The target was a YfjD family protein from Bacillaceae, and the sequence modelled may be only one domain of it.

Target sequence: MQDKHIKMKPSNILRVWSGLFTIGGTFVCAFLAWQGLKFNSSYSLLYLGTGVFLFPFFANMMFWGLPAYIPGKVIFEIIPGENGIIKSKNKVVPIREINDIEMVRNILTLYNSIRIKTTDGKNIYIKTYNVIPDYGFFEAIDNYAFPYMNPYAKEVWNRKIENNQLLKDLNFVRKDHKIDQ

The site combined two kinds of surface. One part was greasy: N60, F63, W64, L66 and P67 on a helix, followed by I70 and P71 in a loop. The other was a sheet edge with its adjoining loops, where nonpolar and polar residues (N106, I107, L108, T109, S113, N123, Y125, I126, Y129) sat among many positive charges (K73, K89, K91, R105, K127).

The binder was a 67-residue minibinder that met this site with two helices.

Starting design: SLKEPLKEIFRIIYFFHILFIIFFAEVLKEENKDDPEKQKEILQMAISEVHNTIDDLDDIEKYIDAN

Predicted starting complex, target first:
């Protein structure tokens, strides 16, 4: 048996967008706070207040997202097969033990995460740093994990594909699964 | 020469990220005190994010050491 590794890497376009928003926001807030500290304008308190209030949010998002910019970063891997797994560094989930897999917004970080619900009722969250496009996520799971999911998970996934408006708008076409057996 | 100070900066920042995760998770648990299933989900999310933060720090330190 030969293992295949499907490595999901950050999108360069999403890296640029995230970088402009987070780093740009951080520096703009720092600049506003610095200008406000001069107290040389009737708007100085507004500049200072806005900069100081928003700076923690942008700085936090910037540092939270930095690991996505490491060259060669792999967000997660799919190893297809009867004993196949989905893994992200130290998180390893057998595909047959997945009941549901979904891209969700992580309320603790406000970044999107991949939530895997396992057959024993656990939720496992893989961090995406917002650099994995939804289409690429659905395509990778449907092509390389779906054939080896348990029957319940296959039914859940099929409904998810059928009900997803973004996939309909993008004319998502499911691959012939005989290649992925 | 600049590798060790830079790594220490990231260690401090990511330690505060872990503290933030724990604090925010406690706030969300209290706001959902009447929903035990949501509290369980928040806890699982927090545990996962602490592990992710430690893994991210490891990735950053390895990158710094290589460059």
């Amino acid at each position: 048996m030969q293992d295949k590794h499907i490595k999901m890497k950050p999108s360069n376009i999403l890296r640029v967008w995230s970088g402009l928003f987070t780093i740009g926001g951080t520096f703009v807030c720092a600049f506003l706070a610095w200008q406000g500290l001069k107290f040389n304008s009737s708007y100085s308190l507004l500049y200072l207040g806005t900069g100081v209030f928003l700076f923690p949010f942008f700085a936090n998002m910037m540092f939270w997202g930095l690991p996505a910019y490491i060259p060669g970063k792999v967000i997660f891997e799919i190893i297809p097969g009867e004993n196949g797994i989905i893994k992200s560094k130290n998180k390893v989930v057998p595909i047959r033990e997945i009941n549901d897999i979904e891209m969700v917004r992580n309320i603790l970080t406000l970044y999107n995460s991949i939530r895997i619900k396992t057959t024993d009722g656990k939720n496992i969250y893989i961090k995406t740093y917002n650099v994995i496009p939804d289409y690429g996520f659905f395509e990778a799971i449907d092509n390389y994990a779906f054939p080896y999911m348990n029957p319940y998970a296959k039914e859940v996934w099929n409904r998810k594909i059928e009900n997803n408006q973004l996939l309909k708008d993008l004319n998502f076409v499911r691959k012939d699964h005989k290649i992925d057996q | 020469s600049l590798k060790e100070p830079l790594k220490e900066i990231f260690r401090i920042i990511y330690f505060f990220h872990i503290l933030f995760i724990i604090f925010f998770a406690e706030v969300l648990k209290e706001e959902n005190k009447d929903d035990p299933e949501k509290q369980k989900e928040i806890l699982q999310m927090a545990i996962s994010e602490v592990h992710n933060t430690i893994d991210d720090l490891d990735d950053i330190e390895k990158y710094i050491d290589a460059n």

In the starting model, helix 1 of the binder laid F10, I13, Y14 and H17 along the target's helix, while F24 and L28 reached L108 and I107. Helix 2 crossed the sheet edge. Its M45 sat over N106, I107, L108 and Y125, and its acids D56, D58 and D59 paired with target lysines. Both the structures of the complexes and the verdicts on binding were computed, from predicted models and how favorable their interfaces looked, and nothing was measured. Each variant was compared with the best design up to that point, called the parent sequence here.

The first variant carried Y14R, in the middle of helix 1. Its predicted affinity was lower than that of the starting design, so Y14 stayed. In the parent sequence, the Y14 side chain hydrogen-bonded to the backbone of the target's F63. The model did not place R14 reliably, so its new contacts cannot be read. A plausible reason is that a long, charged side chain suited the nonpolar surroundings of F63 less well than tyrosine did.

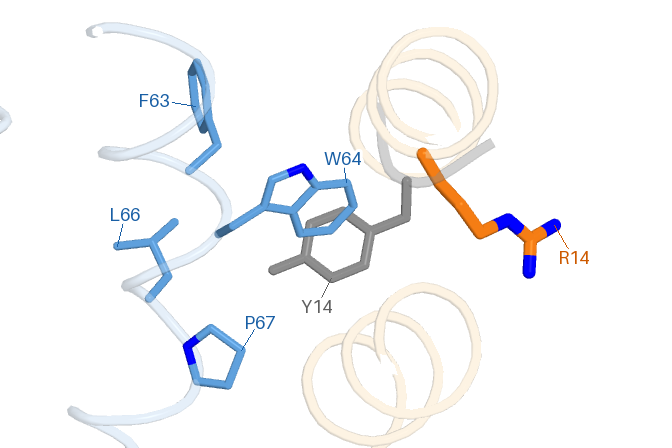
Close-up of Y14R, with the old side chain in gray, the new one in orange and the target's F63, W64, L66 and P67 in blue. The close-ups each come from a single predicted structure, whose polar contacts are dashed; the text goes by what most predictions agree on, which may be fewer bonds.

Next came Q44E, on helix 2 where it faced the target's N123. Predicted affinity was higher, and E44 was carried forward. Q44 had hydrogen-bonded to both the side chain and the backbone of N123 while resting against it. E44 kept all of that and also touched K122. Elsewhere, the binder's K40 gained a hydrogen bond to the backbone of G121. The two side chains are nearly the same size, so the likeliest gain was the negative charge arriving beside a lysine, although the model showed no formal salt bridge there.

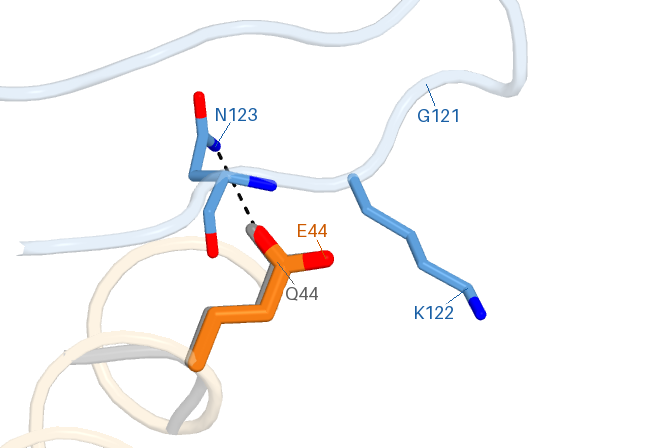
Close-up of Q44E with the target's G121, K122 and N123.

With E44 in place, F20M was tried on helix 1. The mutation is predicted to be harmless: the variant ranked level with the parent sequence, which was kept. F20 had made only marginal contact with the target's L108. M20 turned up against N60 instead, while the neighboring F24 lost its contact with L108. Since F20 contributed little to begin with, exchanging one nonpolar side chain for another probably had little to disturb.

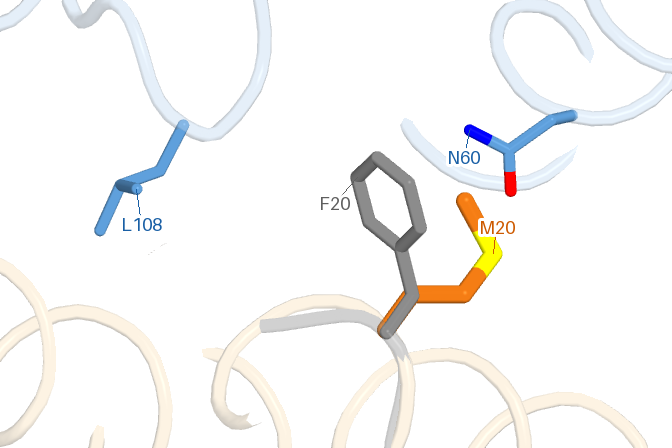
Close-up of F20M with the target's N60 and L108.

N52F changed a polar residue on helix 2 into a large aromatic one, above the strand that holds Y125, I126 and K127. It is predicted to be helpful, and F52 joined E44 in the parent sequence. Before the change, N52 hydrogen-bonded to K91 and lay against K127. F52 gave up the hydrogen bond but covered Y125, I126 and K127. Around it, E44 gained a hydrogen bond to Y125, E49 gained one to T109, and A25 settled against L108. There were losses too: H17 left F63, K40 left G121, and E41 no longer formed its salt bridge with R115. The broad nonpolar contact of the phenylalanine ring probably outweighed the polar contacts that went missing.

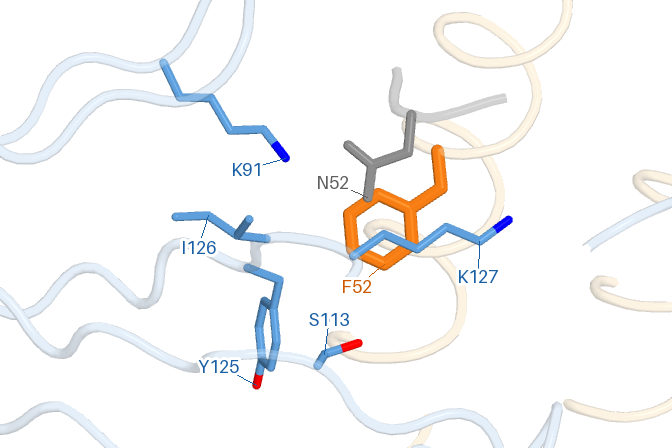
Close-up of N52F with the target's K91, S113, Y125, I126 and K127.

D56E lengthened an acid near the end of helix 2 without changing its charge. Predicted affinity was far lower, and D56 remained. This is hard to explain from the contacts. D56 touched P67 and Y129, formed a salt bridge with K127 and hydrogen-bonded to Y129, and E56 was modelled doing every one of those things. Nearby, M45 gained contact with Y125 and D55 gained a backbone hydrogen bond to K89, while E49 lost its hydrogen bond to T109. The extra length may have fitted poorly, but the model did not show how.

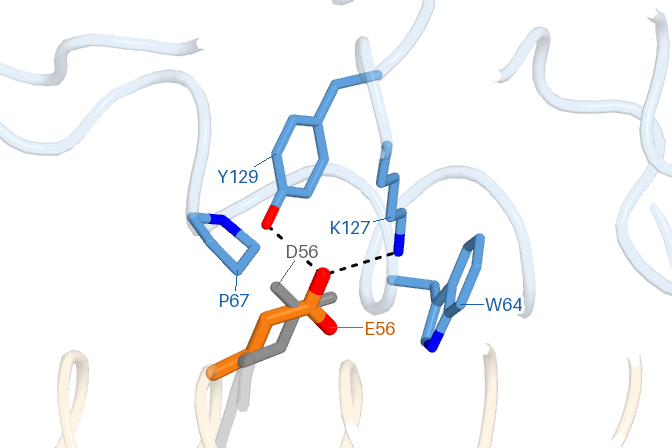
Close-up of D56E with the target's W64, P67, K127 and Y129.

The same position then received an aromatic residue, in D56Y. This mutation is predicted to be strongly harmful, and D56 stayed again. The tyrosine could not be placed with confidence, so nothing reliable can be said about what it touched. What it certainly lacked was the negative charge that D56 had offered to K127, and that is a reasonable candidate for the loss.

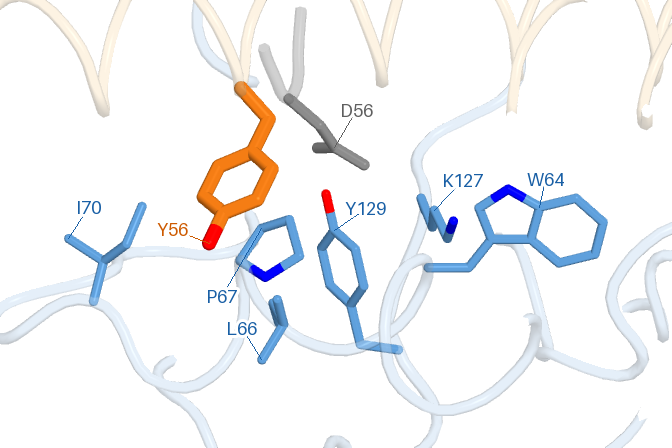
Close-up of D56Y with the target's W64, L66, P67, I70, K127 and Y129.

M45D replaced a long, greasy side chain with a short acid in the center of helix 2, opposite the loop and strand around N106 and I107. Predicted affinity rose, and D45 was carried forward with E44 and F52. In the parent sequence, M45 had rested against N106, and its own backbone had hydrogen-bonded to that residue. D45 kept both contacts, reached I107 and L108 as well, and added a side-chain hydrogen bond to the backbone of I107. L28 moved onto L108 and Y63 onto I70, whereas H17 lost W64 and E49 lost N106. An aspartate can accept hydrogen bonds and a methionine side chain hardly can, which may be why the polar backbone here favored the change.

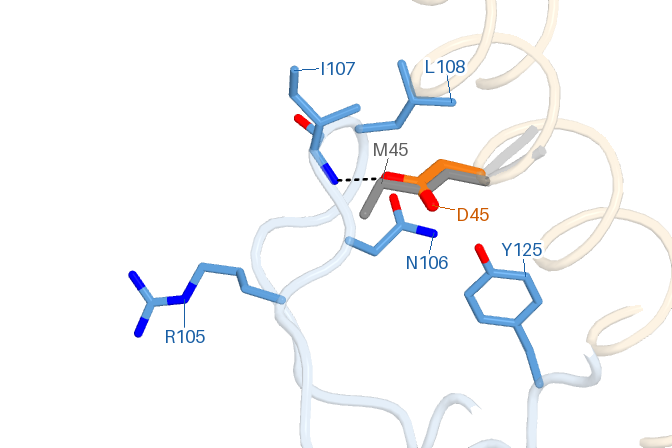
Close-up of M45D with the target's R105, N106, I107, L108 and Y125.

D45Q tested the new residue at once, swapping the acid for a longer, neutral amide. Its predicted affinity was lower, so D45 stayed. Q45 still hydrogen-bonded to the backbone of I107, and its own backbone still bonded to N106, but its contact with I107 and L108 was gone. E49 recovered N106 and T109, while I42 came away from I107. Hydrogen bonding alone therefore did not account for the value of D45; its small size, its charge or both probably mattered.

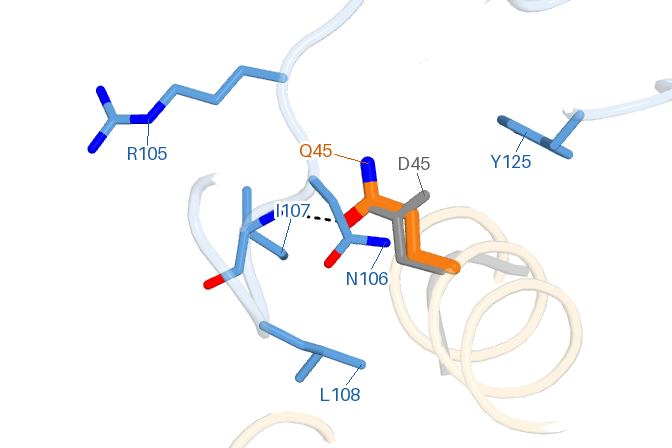
Close-up of D45Q with the target's R105, N106, I107, L108 and Y125.

K38F, near the start of helix 2, exchanged a charged chain for an aromatic ring. The predicted result was neutral, and K38 was retained. Both residues lay against the target's I107, and the only other change was that L28 lost L108. A lysine has a long hydrocarbon stretch, so it may already have been covering I107 about as well as phenylalanine could.

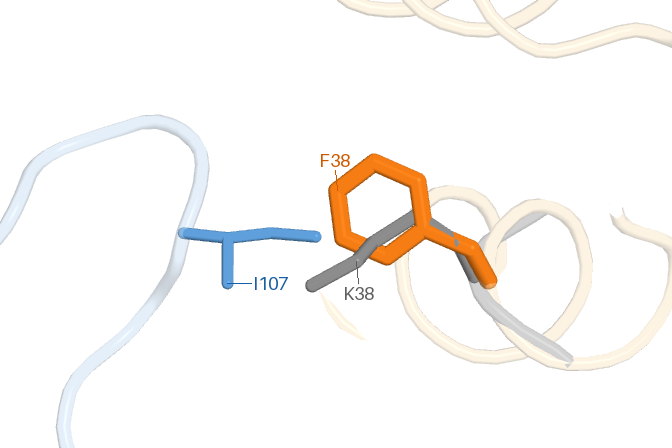
Close-up of K38F with the target's I107.

D56E then came up a second time, now on a parent sequence carrying D45. It is again predicted to be harmful, though by a smaller margin than before, and D56 was kept. As before, E56 reproduced the contacts of D56 with P67, Y129 and K127. H17 gained contact and a hydrogen bond with W64, and F20 also touched W64, but Y14 lost its packing against F63, E49 lost its hydrogen bond to W64, and F52 lost S113. Those shifts may have contributed, yet the contacts at position 56 itself still did not explain the drop.

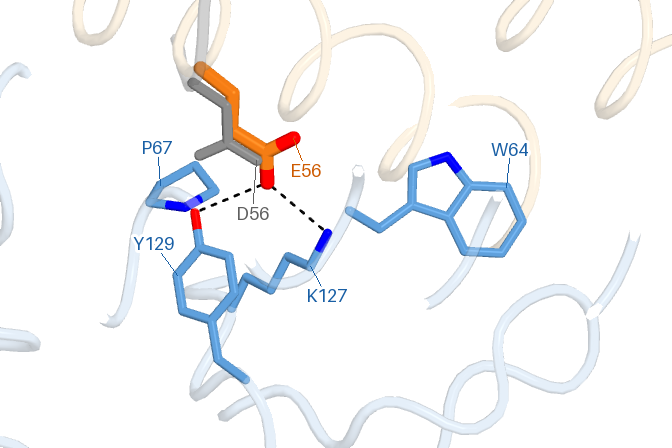
Close-up of D56E on the parent sequence carrying D45, with the target's W64, P67, K127 and Y129.

D56L put a nonpolar side chain of moderate size at the same place. Predicted affinity was much lower, and the parent sequence was unchanged. L56 had no trustworthy position in the model. Leucine can neither pair with K127 nor hydrogen-bond to Y129, so losing those polar partners is the simplest explanation.

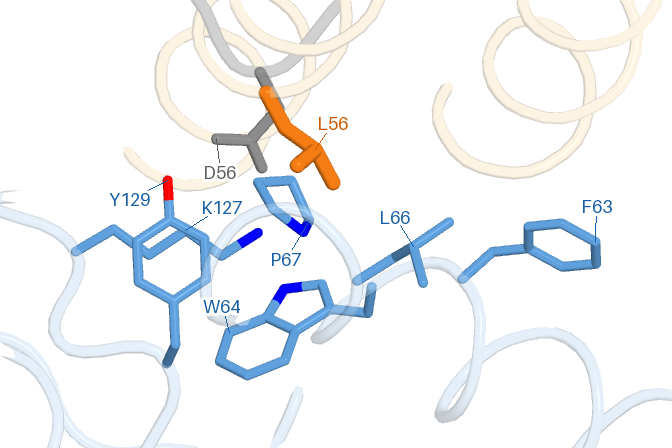
Close-up of D56L, laid onto the earlier design's pose, with the target's F63, W64, L66, P67, K127 and Y129.

Y14E returned to the middle of helix 1, this time with a negative charge. The variant was predicted to bind less well, and Y14 was kept. By now Y14 was both lying against F63 and hydrogen-bonding to its backbone. E14 lost both contacts and only grazed W64. H17 and T53 moved onto W64 and S48 picked up N106, but I42 lost I107 and E49 lost its bond to W64. Glutamate has no aromatic ring to set against F63, which probably cost more than the new contacts returned.

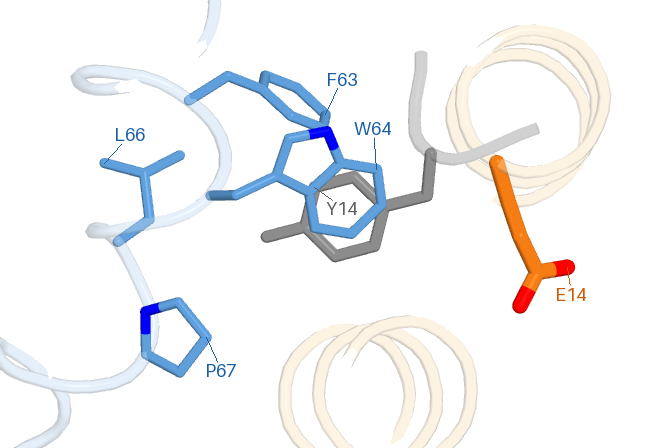
Close-up of Y14E with the target's F63, W64, L66 and P67.

F10L trimmed an aromatic residue near the start of helix 1. It made no real difference to predicted affinity, and F10 was retained. F10 had covered F63 and L66; L10 kept F63 only, while the binder's I60 took up contact with L66. The surface stayed nonpolar on both sides, which may be why the smaller side chain was tolerated.

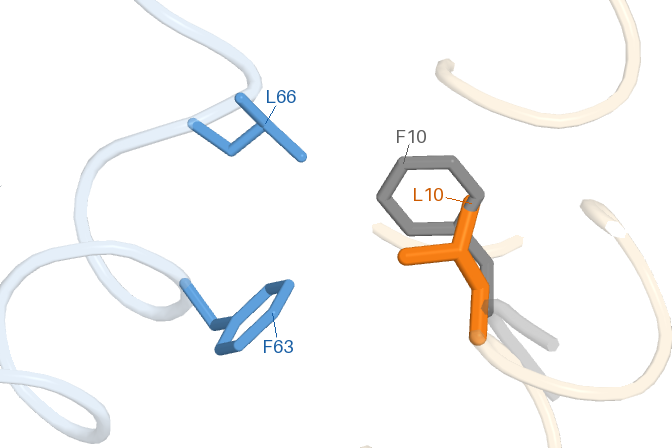
Close-up of F10L with the target's F63 and L66.

D56W placed the largest side chain of all at position 56. It is predicted to be strongly harmful, and D56 stayed. As with the tyrosine and the leucine, the new residue had no dependable placement. Tryptophan carries no charge to offer K127, and its bulk may have added to the problem.

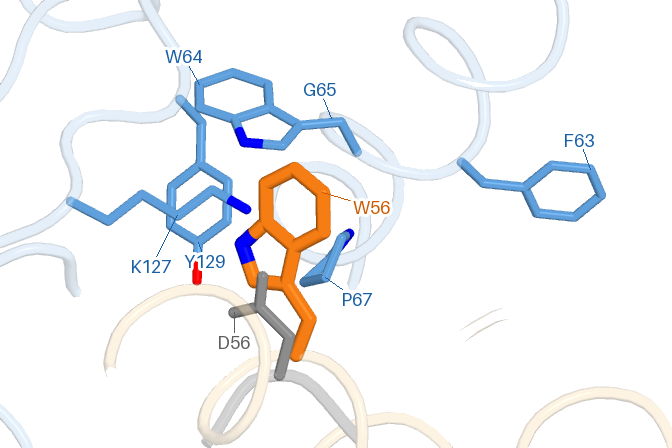
Close-up of D56W, laid onto the earlier design's pose, with the target's F63, W64, G65, P67, K127 and Y129.

I21H exchanged a nonpolar residue on helix 1 for a polar one, facing the target's L108. Predicted affinity was far lower, and I21 stayed. H21 still touched L108, but A25 and L28 both lost that residue and I42 lost I107. H17 and T53 gained W64, and E49 gained N106. A polar ring was probably a poor match for the greasy pocket around L108.

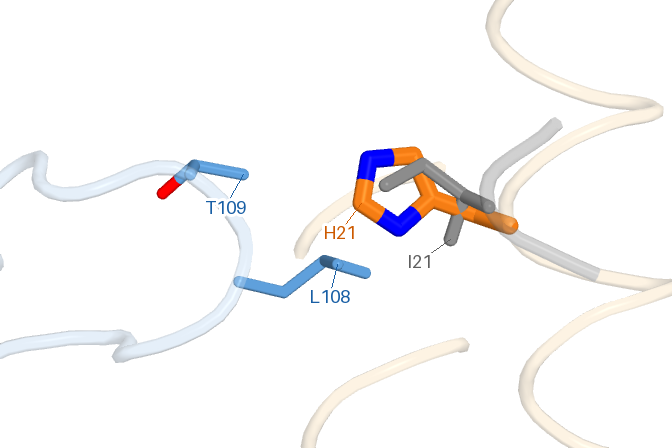
Close-up of I21H with the target's L108 and T109.

The best design was therefore the starting sequence with Q44E/M45D/N52F, and its predicted affinity was far higher than that of the start.

Final design: SLKEPLKEIFRIIYFFHILFIIFFAEVLKEENKDDPEKQKEILEDAISEVHFTIDDLDDIEKYIDAN

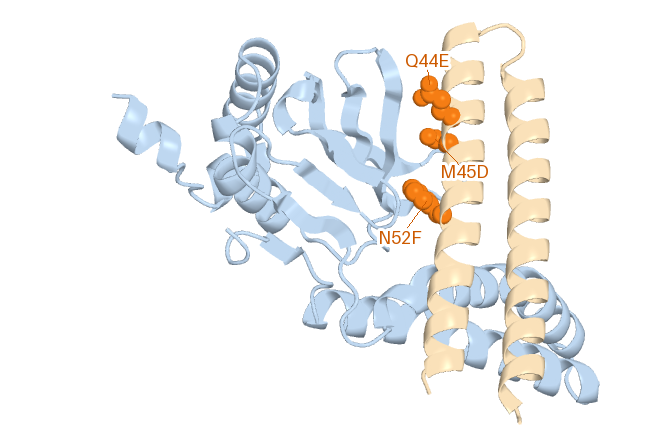
The whole final complex, with the target in pale blue, the binder in pale orange and the side chains that differ from the start shown as orange spheres.

Taken together, the predictions favor a binder that matches this target's two surfaces separately. Helix 1 should stay nonpolar where it meets F63, L66 and L108. Position 14 called for tyrosine over either charged residue tried, and position 21 for isoleucine over histidine. Positions 10 and 20 were more forgiving, accepting leucine and methionine respectively.

Helix 2 needs a mixture. An acid at 44 suited the neighborhood of K122, N123 and Y125, and a broad aromatic residue at 52 suited the strand from Y125 to K127. Position 45 favored a short acid over both methionine and glutamine, while 38 accepted lysine or phenylalanine. Position 56 was the strictest: aspartate, touching P67, K127 and Y129, outperformed glutamate, tyrosine, leucine and tryptophan, although the result for glutamate remains unexplained. D55, D58 and D59 lay close to K73 and K89 and look well matched in charge, but they were never varied, so their importance is an assumption.

What the predictions advise against is charge at 14, a polar ring at 21, and any of the replacements tried for D56.